Scientist: The target is a thiamin pyrophosphokinase thiamin-binding domain-containing protein.

The target sequence is: MNISKTTFNFAKKRGIELELIEADDRLVLAFYEAKNECEWMFSYNVNHDCLTWRGNIYLSNEVKEELPATITTEKKLREVIDFISKNI

The starting minibinder is: PTKEDVKELLEDLAEQAEEAVQAAAAGEEPEITKAQVKALIAEFLELMDEVAEREGVDISGFSRMVREKIQQDLSYAELKTLVEAMIRVVEAL

The predicted pose of the binder on its target:
């Protein structure tokens, strides 16, 4: 799944930094609070046609339960970004 | 998404299109391709359709025109102009 610069900018305006991280043979999309650049909040594995849940460090159970296991569109990704921005 | 969210996305795309116009004029390869701009136009038009439906406004004629336009071989400047037209429609919703 390709992630447009527009979506990165959308997140940044809401205090969320997105980072694409290459680790070994996989690509990960990490979500950071702009004011806590030292630790990611949660991440998704980046696949060809979707994002799949990878894990979290500091999410409450209530927030985690609202996050989708799979994201198939940038529209849904932006909905996740908006949700997180309102709940941290 | 809100009307304001869709406007924000379109304004960001217009800025990227303008950067592409400037890169092309300088003989440089733009970071965003025309195919990528067209794909984003199509996506954001779907969001506009959703907002318009919520507001009870019929933009089907405009939507059809945009979908036809992006099938054509457009310059980056023409793509930017199309995005700016989309912004003005969103502002009127």
């Amino acid at each position: 799944m390709n992630i447009s610069k527009t979506t990165f900018n959308f997140a940044k305006k809401r205090g969320i930094e997105l980072e694409l991280i290459e680790a070994d043979d996989r690509l990960v999309l990490a979500f950071y609070e702009a004011k806590n650049e030292c630790e990611w909040m949660f991440s998704y594995n980046v696949n060809h046609d979707c994002l799949t849940w990878r894990g979290n460090i500091y999410l409450s159970n209530e927030v985690k339960e609202e996050l989708p296991a799979t994201i198939t569109t940038e529209k849904k990704l932006r909905e996740v970004i908006d949700f997180i921005s309102k709940n941290i | 998404p809100t009307k304001e969210d869709v406007k924000e996305l379109l304004e960001d795309l217009a800025e990227q299109a303008e950067e592409a116009v400037q890169a092309a004029a300088a003989g440089e390869e733009p970071e965003i391709t025309k195919a990528q701009v067209k794909a984003l136009i199509a996506e954001f038009l779907e969001l506009m359709d959703e907002v318009a439906e919520r507001e009870g406004v019929d933009i089907s004629g405009f939507s059809r025109m945009v979908r036809e336009k992006i099938q054509q071989d457009l310059s980056y400047a023409e793509l930017k102009t199309l995005v700016e037209a989309m912004i003005r429609v969103v502002e009127a919703l």

Colleague: The structures and binding changes for every variant are computed predictions, not measurements.

Scientist: In the first trial, how does D12T affect the binder's predicted recognition of the target?

Colleague: Predicted recognition suffers badly, so the starting design remains our reference. D12, on the binder's first helix, rests against target T6 and N9 and hydrogen-bonds to N9. With threonine, the binder cannot be placed reliably. A side chain that branches so near the backbone may suit this helical site poorly.

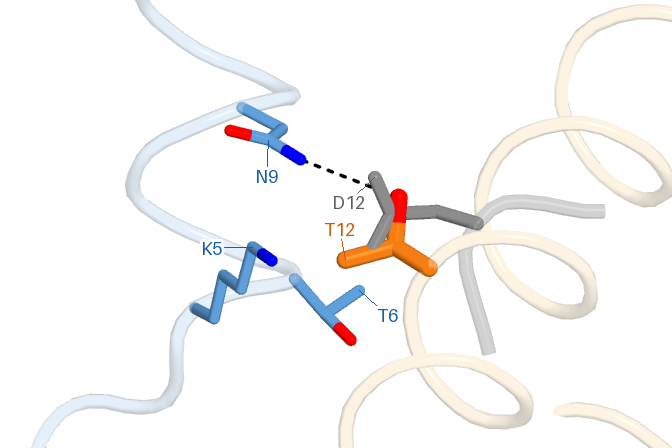
D12T beside target K5, T6 and N9, with the old side chain gray, the new one orange and target residues blue. Only one of the repeated predictions is pictured each time, with dashes for its possible hydrogen bonds; the text goes by what most predictions agree on, which may be fewer bonds.

Scientist: If the reference acquires L9S, which way does predicted binding move?

Colleague: Sharply downward in the prediction. L9 on the first helix nestles against target T6, F10 and R78, while the serine variant has no dependable bound arrangement. Serine is probably too small and polar to cover that patch.

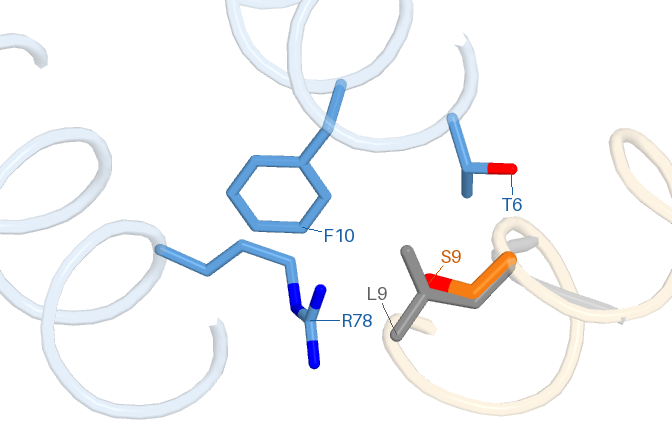
L9S laid onto the earlier design's pose, with target T6, F10 and R78.

Scientist: Could D5M boost the predicted affinity?

Colleague: Yes, it is expected to, and this variant becomes the reference. D5 on the first helix forms a salt bridge with target R14 but also sits near the negative charge of target D82. Methionine only grazes both, so relief from repulsion may outweigh the lost bridge.

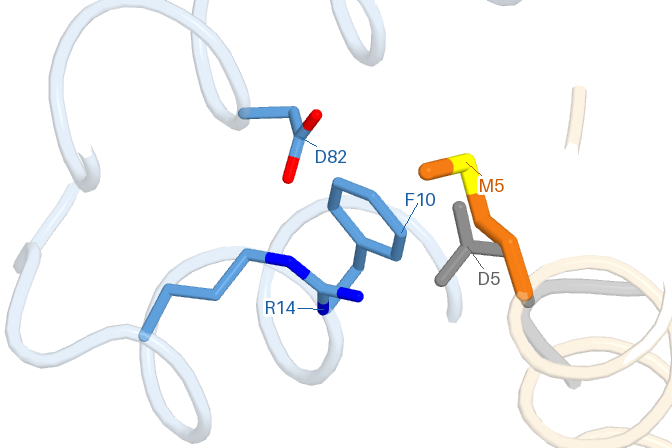
D5M with target F10, R14 and D82.

Scientist: Compared with that reference, does a version with L40N and L45I have better predicted binding?

Colleague: Yes, predicted binding improves, and both replacements are carried forward. On the binder's second helix, L40 leans on target S4, whereas asparagine just brushes S4 and T6. Position 45 makes no consistent target contact either way. An amide may suit those hydroxyl-bearing neighbours, but neither replacement can be credited alone.

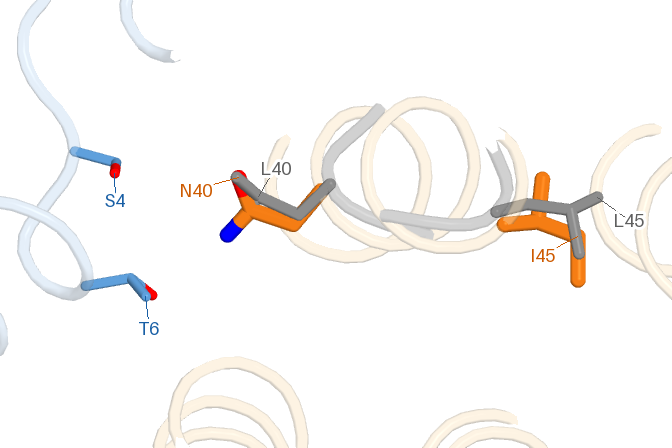
L40N and L45I with target S4 and T6.

Scientist: What does L9P do to predicted recognition?

Colleague: It suffers greatly in the prediction, so leucine stays. Proline touches target T6 but gives up F10 and R78. Elsewhere, binder P1 meets target K75, binder M5 meets target E79, and binder F44 moves from target T6 to R78. Proline lacks a backbone amide hydrogen and may distort the first helix, shifting the interface.

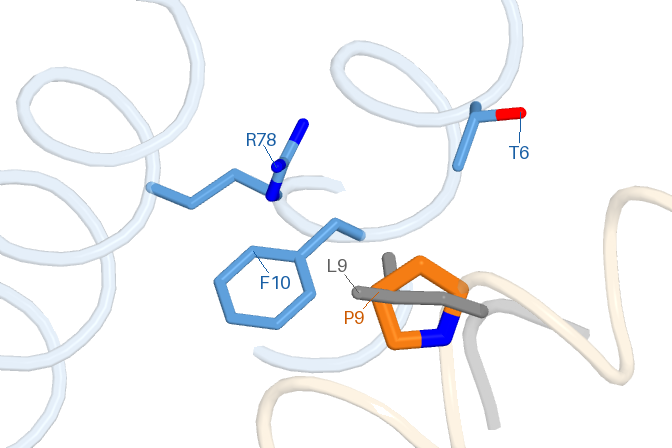
L9P with target T6, F10 and R78.

Scientist: Suppose the reference takes on E50Y. Where does modelled binding go?

Colleague: Modelled binding goes down, and E50 stays. This second-helix glutamate forms a salt bridge with target K75, while tyrosine finds no lasting partner. Losing the charge pair is the likely cost.

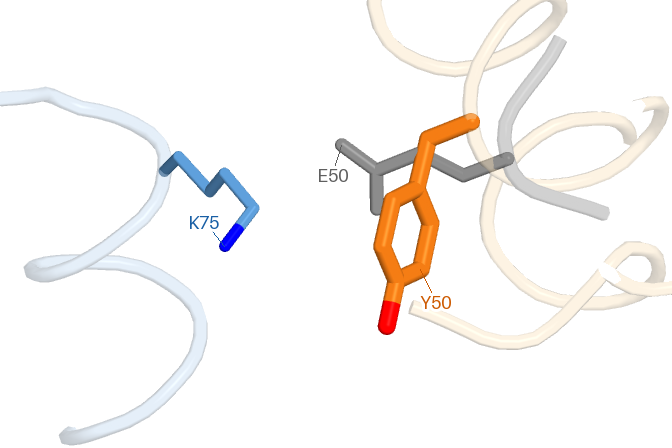
E50Y with target K75.

Scientist: Could M5Y together with E8D raise the predicted affinity?

Colleague: No, the pair is predicted to reduce it greatly, and neither is kept. In the reference, M5 lies against target D82, and tyrosine adds target F10. Like E8 on the first helix, aspartate contacts target K13 and pairs with R14, and it adds a backbone hydrogen bond to K13. However, binder L9 and F44 both leave target T6, and binder E43 moves away from target E74. This trial cannot divide the blame.

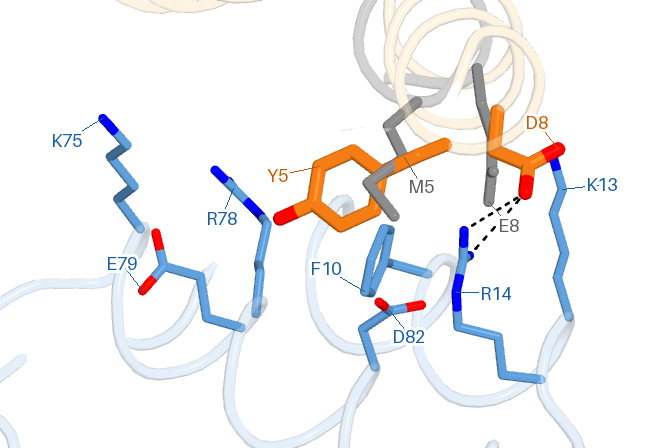
M5Y and E8D with target residues including F10, K13, R14 and D82.

Scientist: Against the reference, is the N40Y version predicted to bind better?

Colleague: No, predicted binding declines steeply. Where asparagine only skims target S4 and T6, tyrosine presses on S4 and hydrogen-bonds to S4 and E74. Yet binder L9 and F44 again lose target T6, and binder E43 draws away from target E74. The bulky ring may gain its local contacts by disturbing the wider fit.

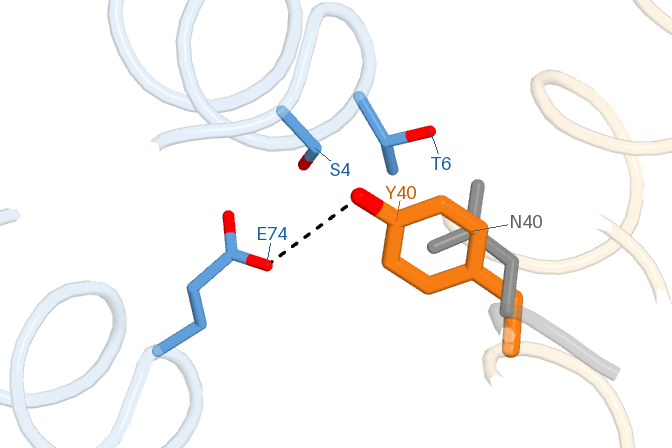
N40Y with target S4, T6 and E74.

Scientist: How does E8A affect modelled recognition?

Colleague: Modelled recognition suffers severely. E8 lies along target K13 and forms a salt bridge with R14, and with alanine no trustworthy complex emerges. A methyl group presumably has too little reach, and it offers these basic residues no charge.

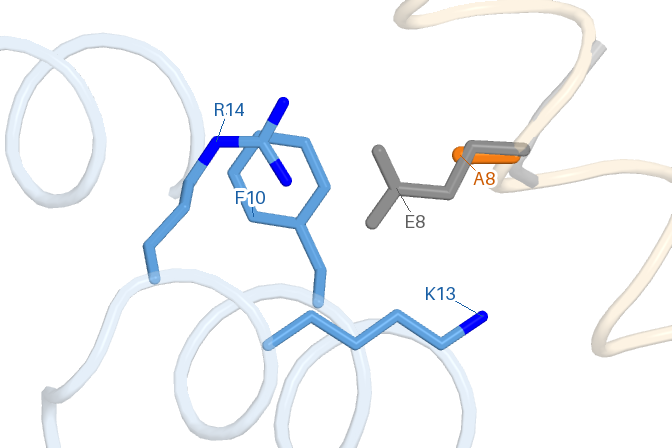
E8A with target F10, K13 and R14.

Scientist: If the reference acquires both D12N and L47E, which direction does predicted binding take?

Colleague: The predicted direction is downward, so neither is adopted. In the reference, D12 touches and hydrogen-bonds to both target T6 and N9. Asparagine keeps all of that except the bond to T6, but carries no charge. On the second helix, glutamate keeps L47's contact with target K75 and adds a salt bridge to R78. Either replacement, or both, could be responsible.

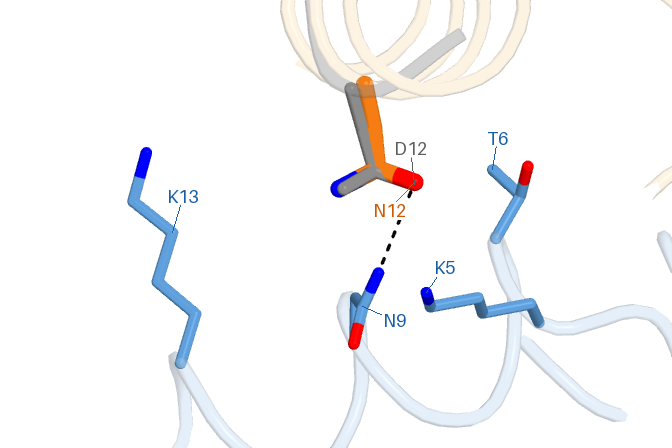
D12N with target K5, T6, N9 and K13.

Scientist: Could E8D on its own boost the computed affinity?

Colleague: No, computed affinity drops a long way. Aspartate retains the salt bridge to target R14 but no longer lies against K13, while binder M5 gains target F10. Glutamate's extra carbon seems to matter. Since aspartate also fares badly alongside M5Y, where it does touch K13, the problem may be how the shorter side chain positions the helix.

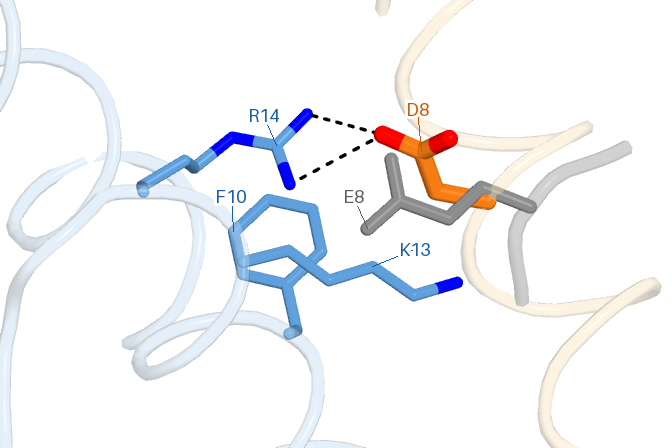
E8D with target F10, K13 and R14.

Scientist: Does the Q16D version improve on the reference's predicted binding?

Colleague: No, predicted binding declines. Q16 on the first helix rests on target K5 and hydrogen-bonds to T6. Aspartate stays against K5 and forms a salt bridge with it, but loses the bond to T6. Target T6 also trades binder L9 and D12 for L13. Aspartate may be too short to span K5 and T6.

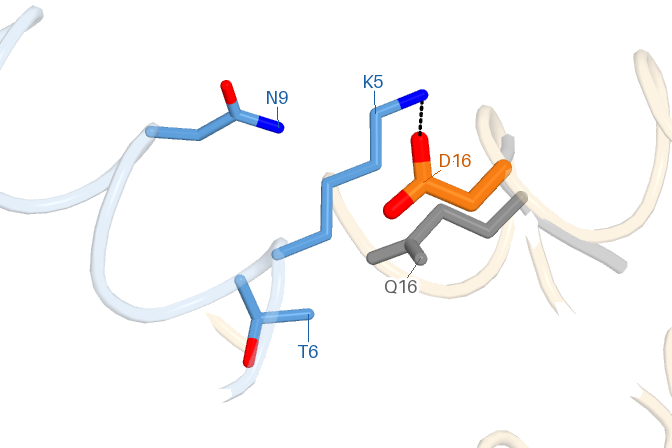
Q16D with target K5, T6 and N9.

Scientist: What is the effect of D12S on predicted recognition?

Colleague: Recognition is expected to suffer. Serine still touches target T6 and hydrogen-bonds to N9, but lacks aspartate's hydrogen bond to T6 and its close fit against N9. A single hydroxyl appears to be an incomplete substitute for the carboxylate.

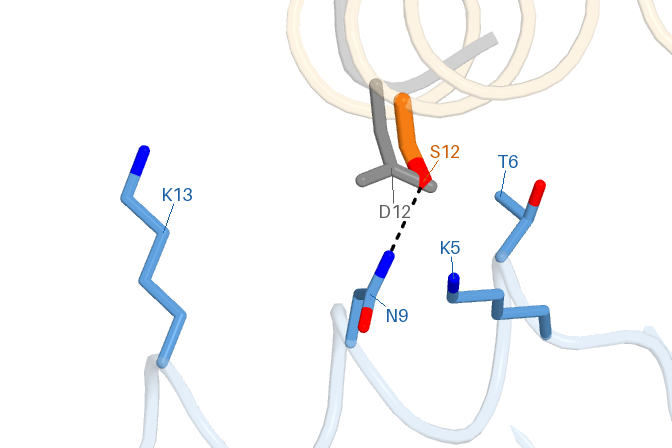
D12S with target K5, T6, N9 and K13.

Scientist: With L47Y added to the reference, which way does computed binding move?

Colleague: Computed binding moves down. Tyrosine sits against target K75 as leucine does, but binder F44, about one helical turn away, loses target T6. The larger ring may nudge the second helix out of position.

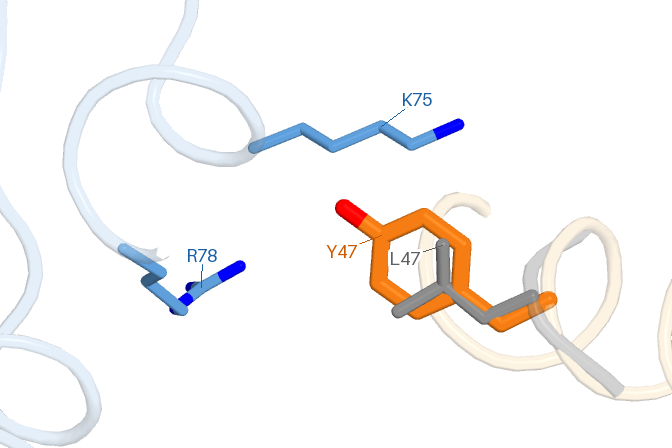
L47Y with target K75 and R78.

Scientist: Could A24E strengthen predicted binding?

Colleague: No, predicted binding stays about level, and the reference keeps alanine. Neither residue at this first-helix position makes a persistent target contact, which fits the lack of change.

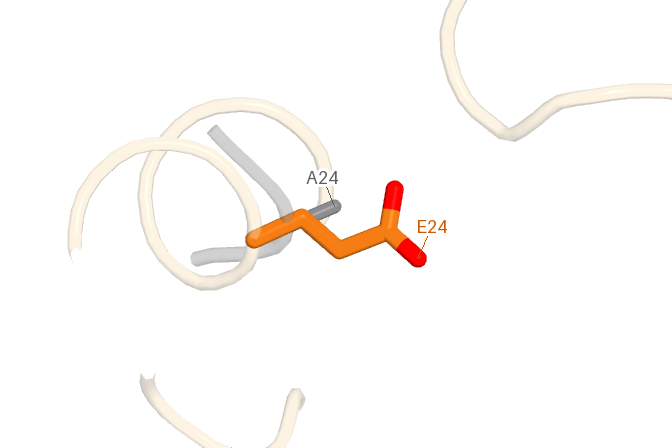
A24E, with no target residue near enough to be drawn.

Scientist: Next to the reference, is the E31W version expected to bind better?

Colleague: No, it is expected to bind less well. E31, in a binder loop, forms a salt bridge with target K5, whereas tryptophan hardly reaches that lysine. The ring apparently offers too little to replace the charge attraction.

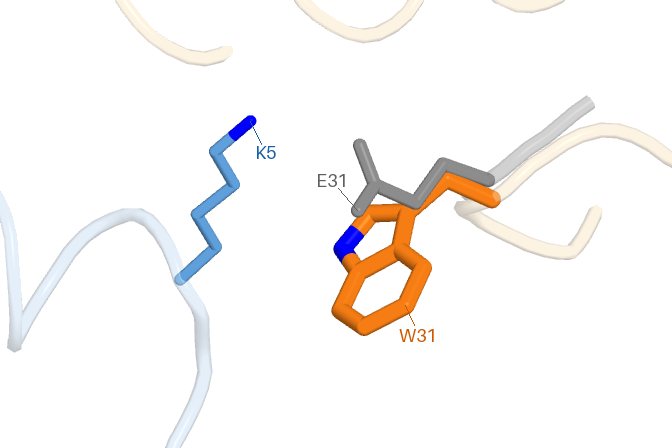
E31W with target K5.

Scientist: How does predicted recognition respond to E43Y?

Colleague: It suffers heavily in the prediction. E43 on the second helix forms a salt bridge with target R78, although it lies near the like-charged target E74. With tyrosine, the binder's placement becomes uncertain. The lost bridge, the added bulk or both may outweigh any relief from repulsion.

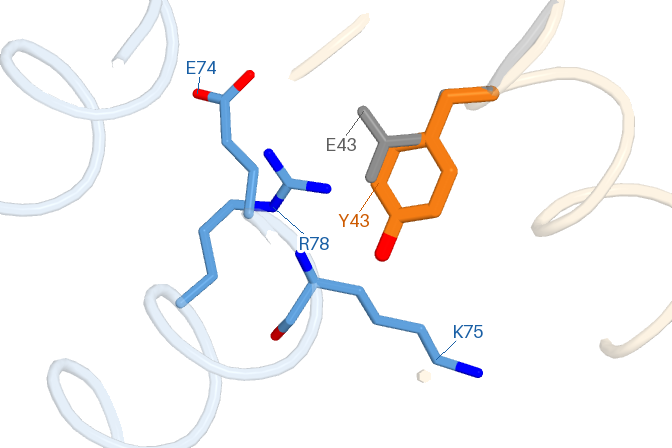
E43Y laid onto the earlier design's pose, with target E74, K75 and R78.

Scientist: If the reference acquires Q16Y, where does predicted binding go?

Colleague: Predicted binding goes up, and this variant becomes the reference. Tyrosine gives up glutamine's hydrogen bond to target T6 and lies against both K5 and T6. Binder N40 now hydrogen-bonds to target S4 and T6. Target T6 trades binder L9 and D12 for L13, but that also happens with Q16D, so the ring's broader coverage and the N40 bonds are likelier explanations.

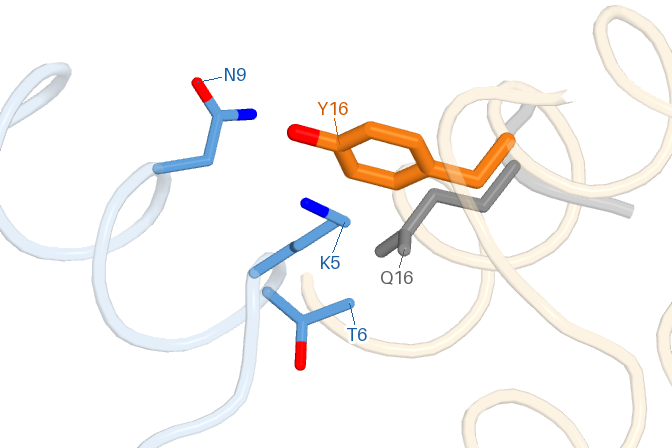
Q16Y with target K5, T6 and N9.

Scientist: Which design comes out best overall?

Colleague: The one carrying D5M, Q16Y, L40N and L45I. It is predicted to bind far better than the start, and its interface is modelled with confidence.

Its sequence is: PTKEMVKELLEDLAEYAEEAVQAAAAGEEPEITKAQVKANIAEFIELMDEVAEREGVDISGFSRMVREKIQQDLSYAELKTLVEAMIRVVEAL

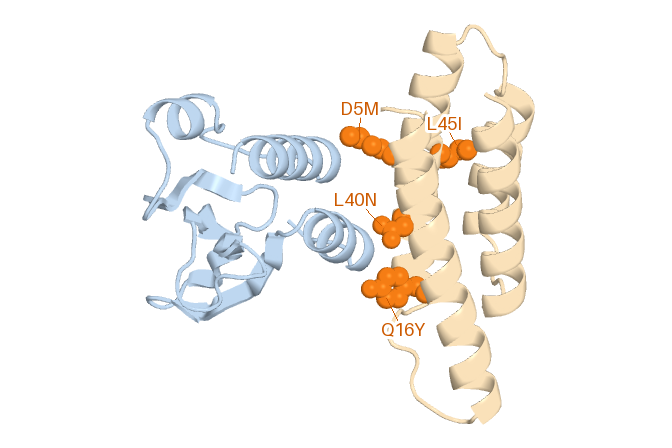
The whole final complex, with the target pale blue, the binder pale orange and side chains that differ from the start as orange spheres.

Scientist: What does this target want from a binder?

Colleague: The predictions favor hydrophobic contacts supported by well-placed acidic side chains. On the first helix, that means leucine at 9 against target F10 and R78, and tyrosine at 16 across target K5 and T6. Position 8 does best with glutamate reaching target K13 and R14, and position 12 with aspartate, which in the final design hydrogen-bonds to target N9 and pairs with K13. At 5, near target D82, uncharged methionine is preferred to aspartate.

On the second helix, the predictions favor glutamates at 43 and 50 for target R78 and K75 respectively, and leucine at 47 against K75. Asparagine at 40 suits target S4 and T6, though its benefit is not separated from that of L45I. Binder L13 and F44 also rest on target T6, and I32 on target K5, but no trial varies them.

The predictions argue against shortening E8, putting serine or proline at 9, swapping D12 for a neutral polar residue, or placing aspartate at 16. They also disfavor tryptophan at 31 and tyrosine at 40, 43, 47 or 50. A new hydrogen bond or salt bridge does not ensure better predicted binding, so each replacement is best judged by the fit of the whole interface.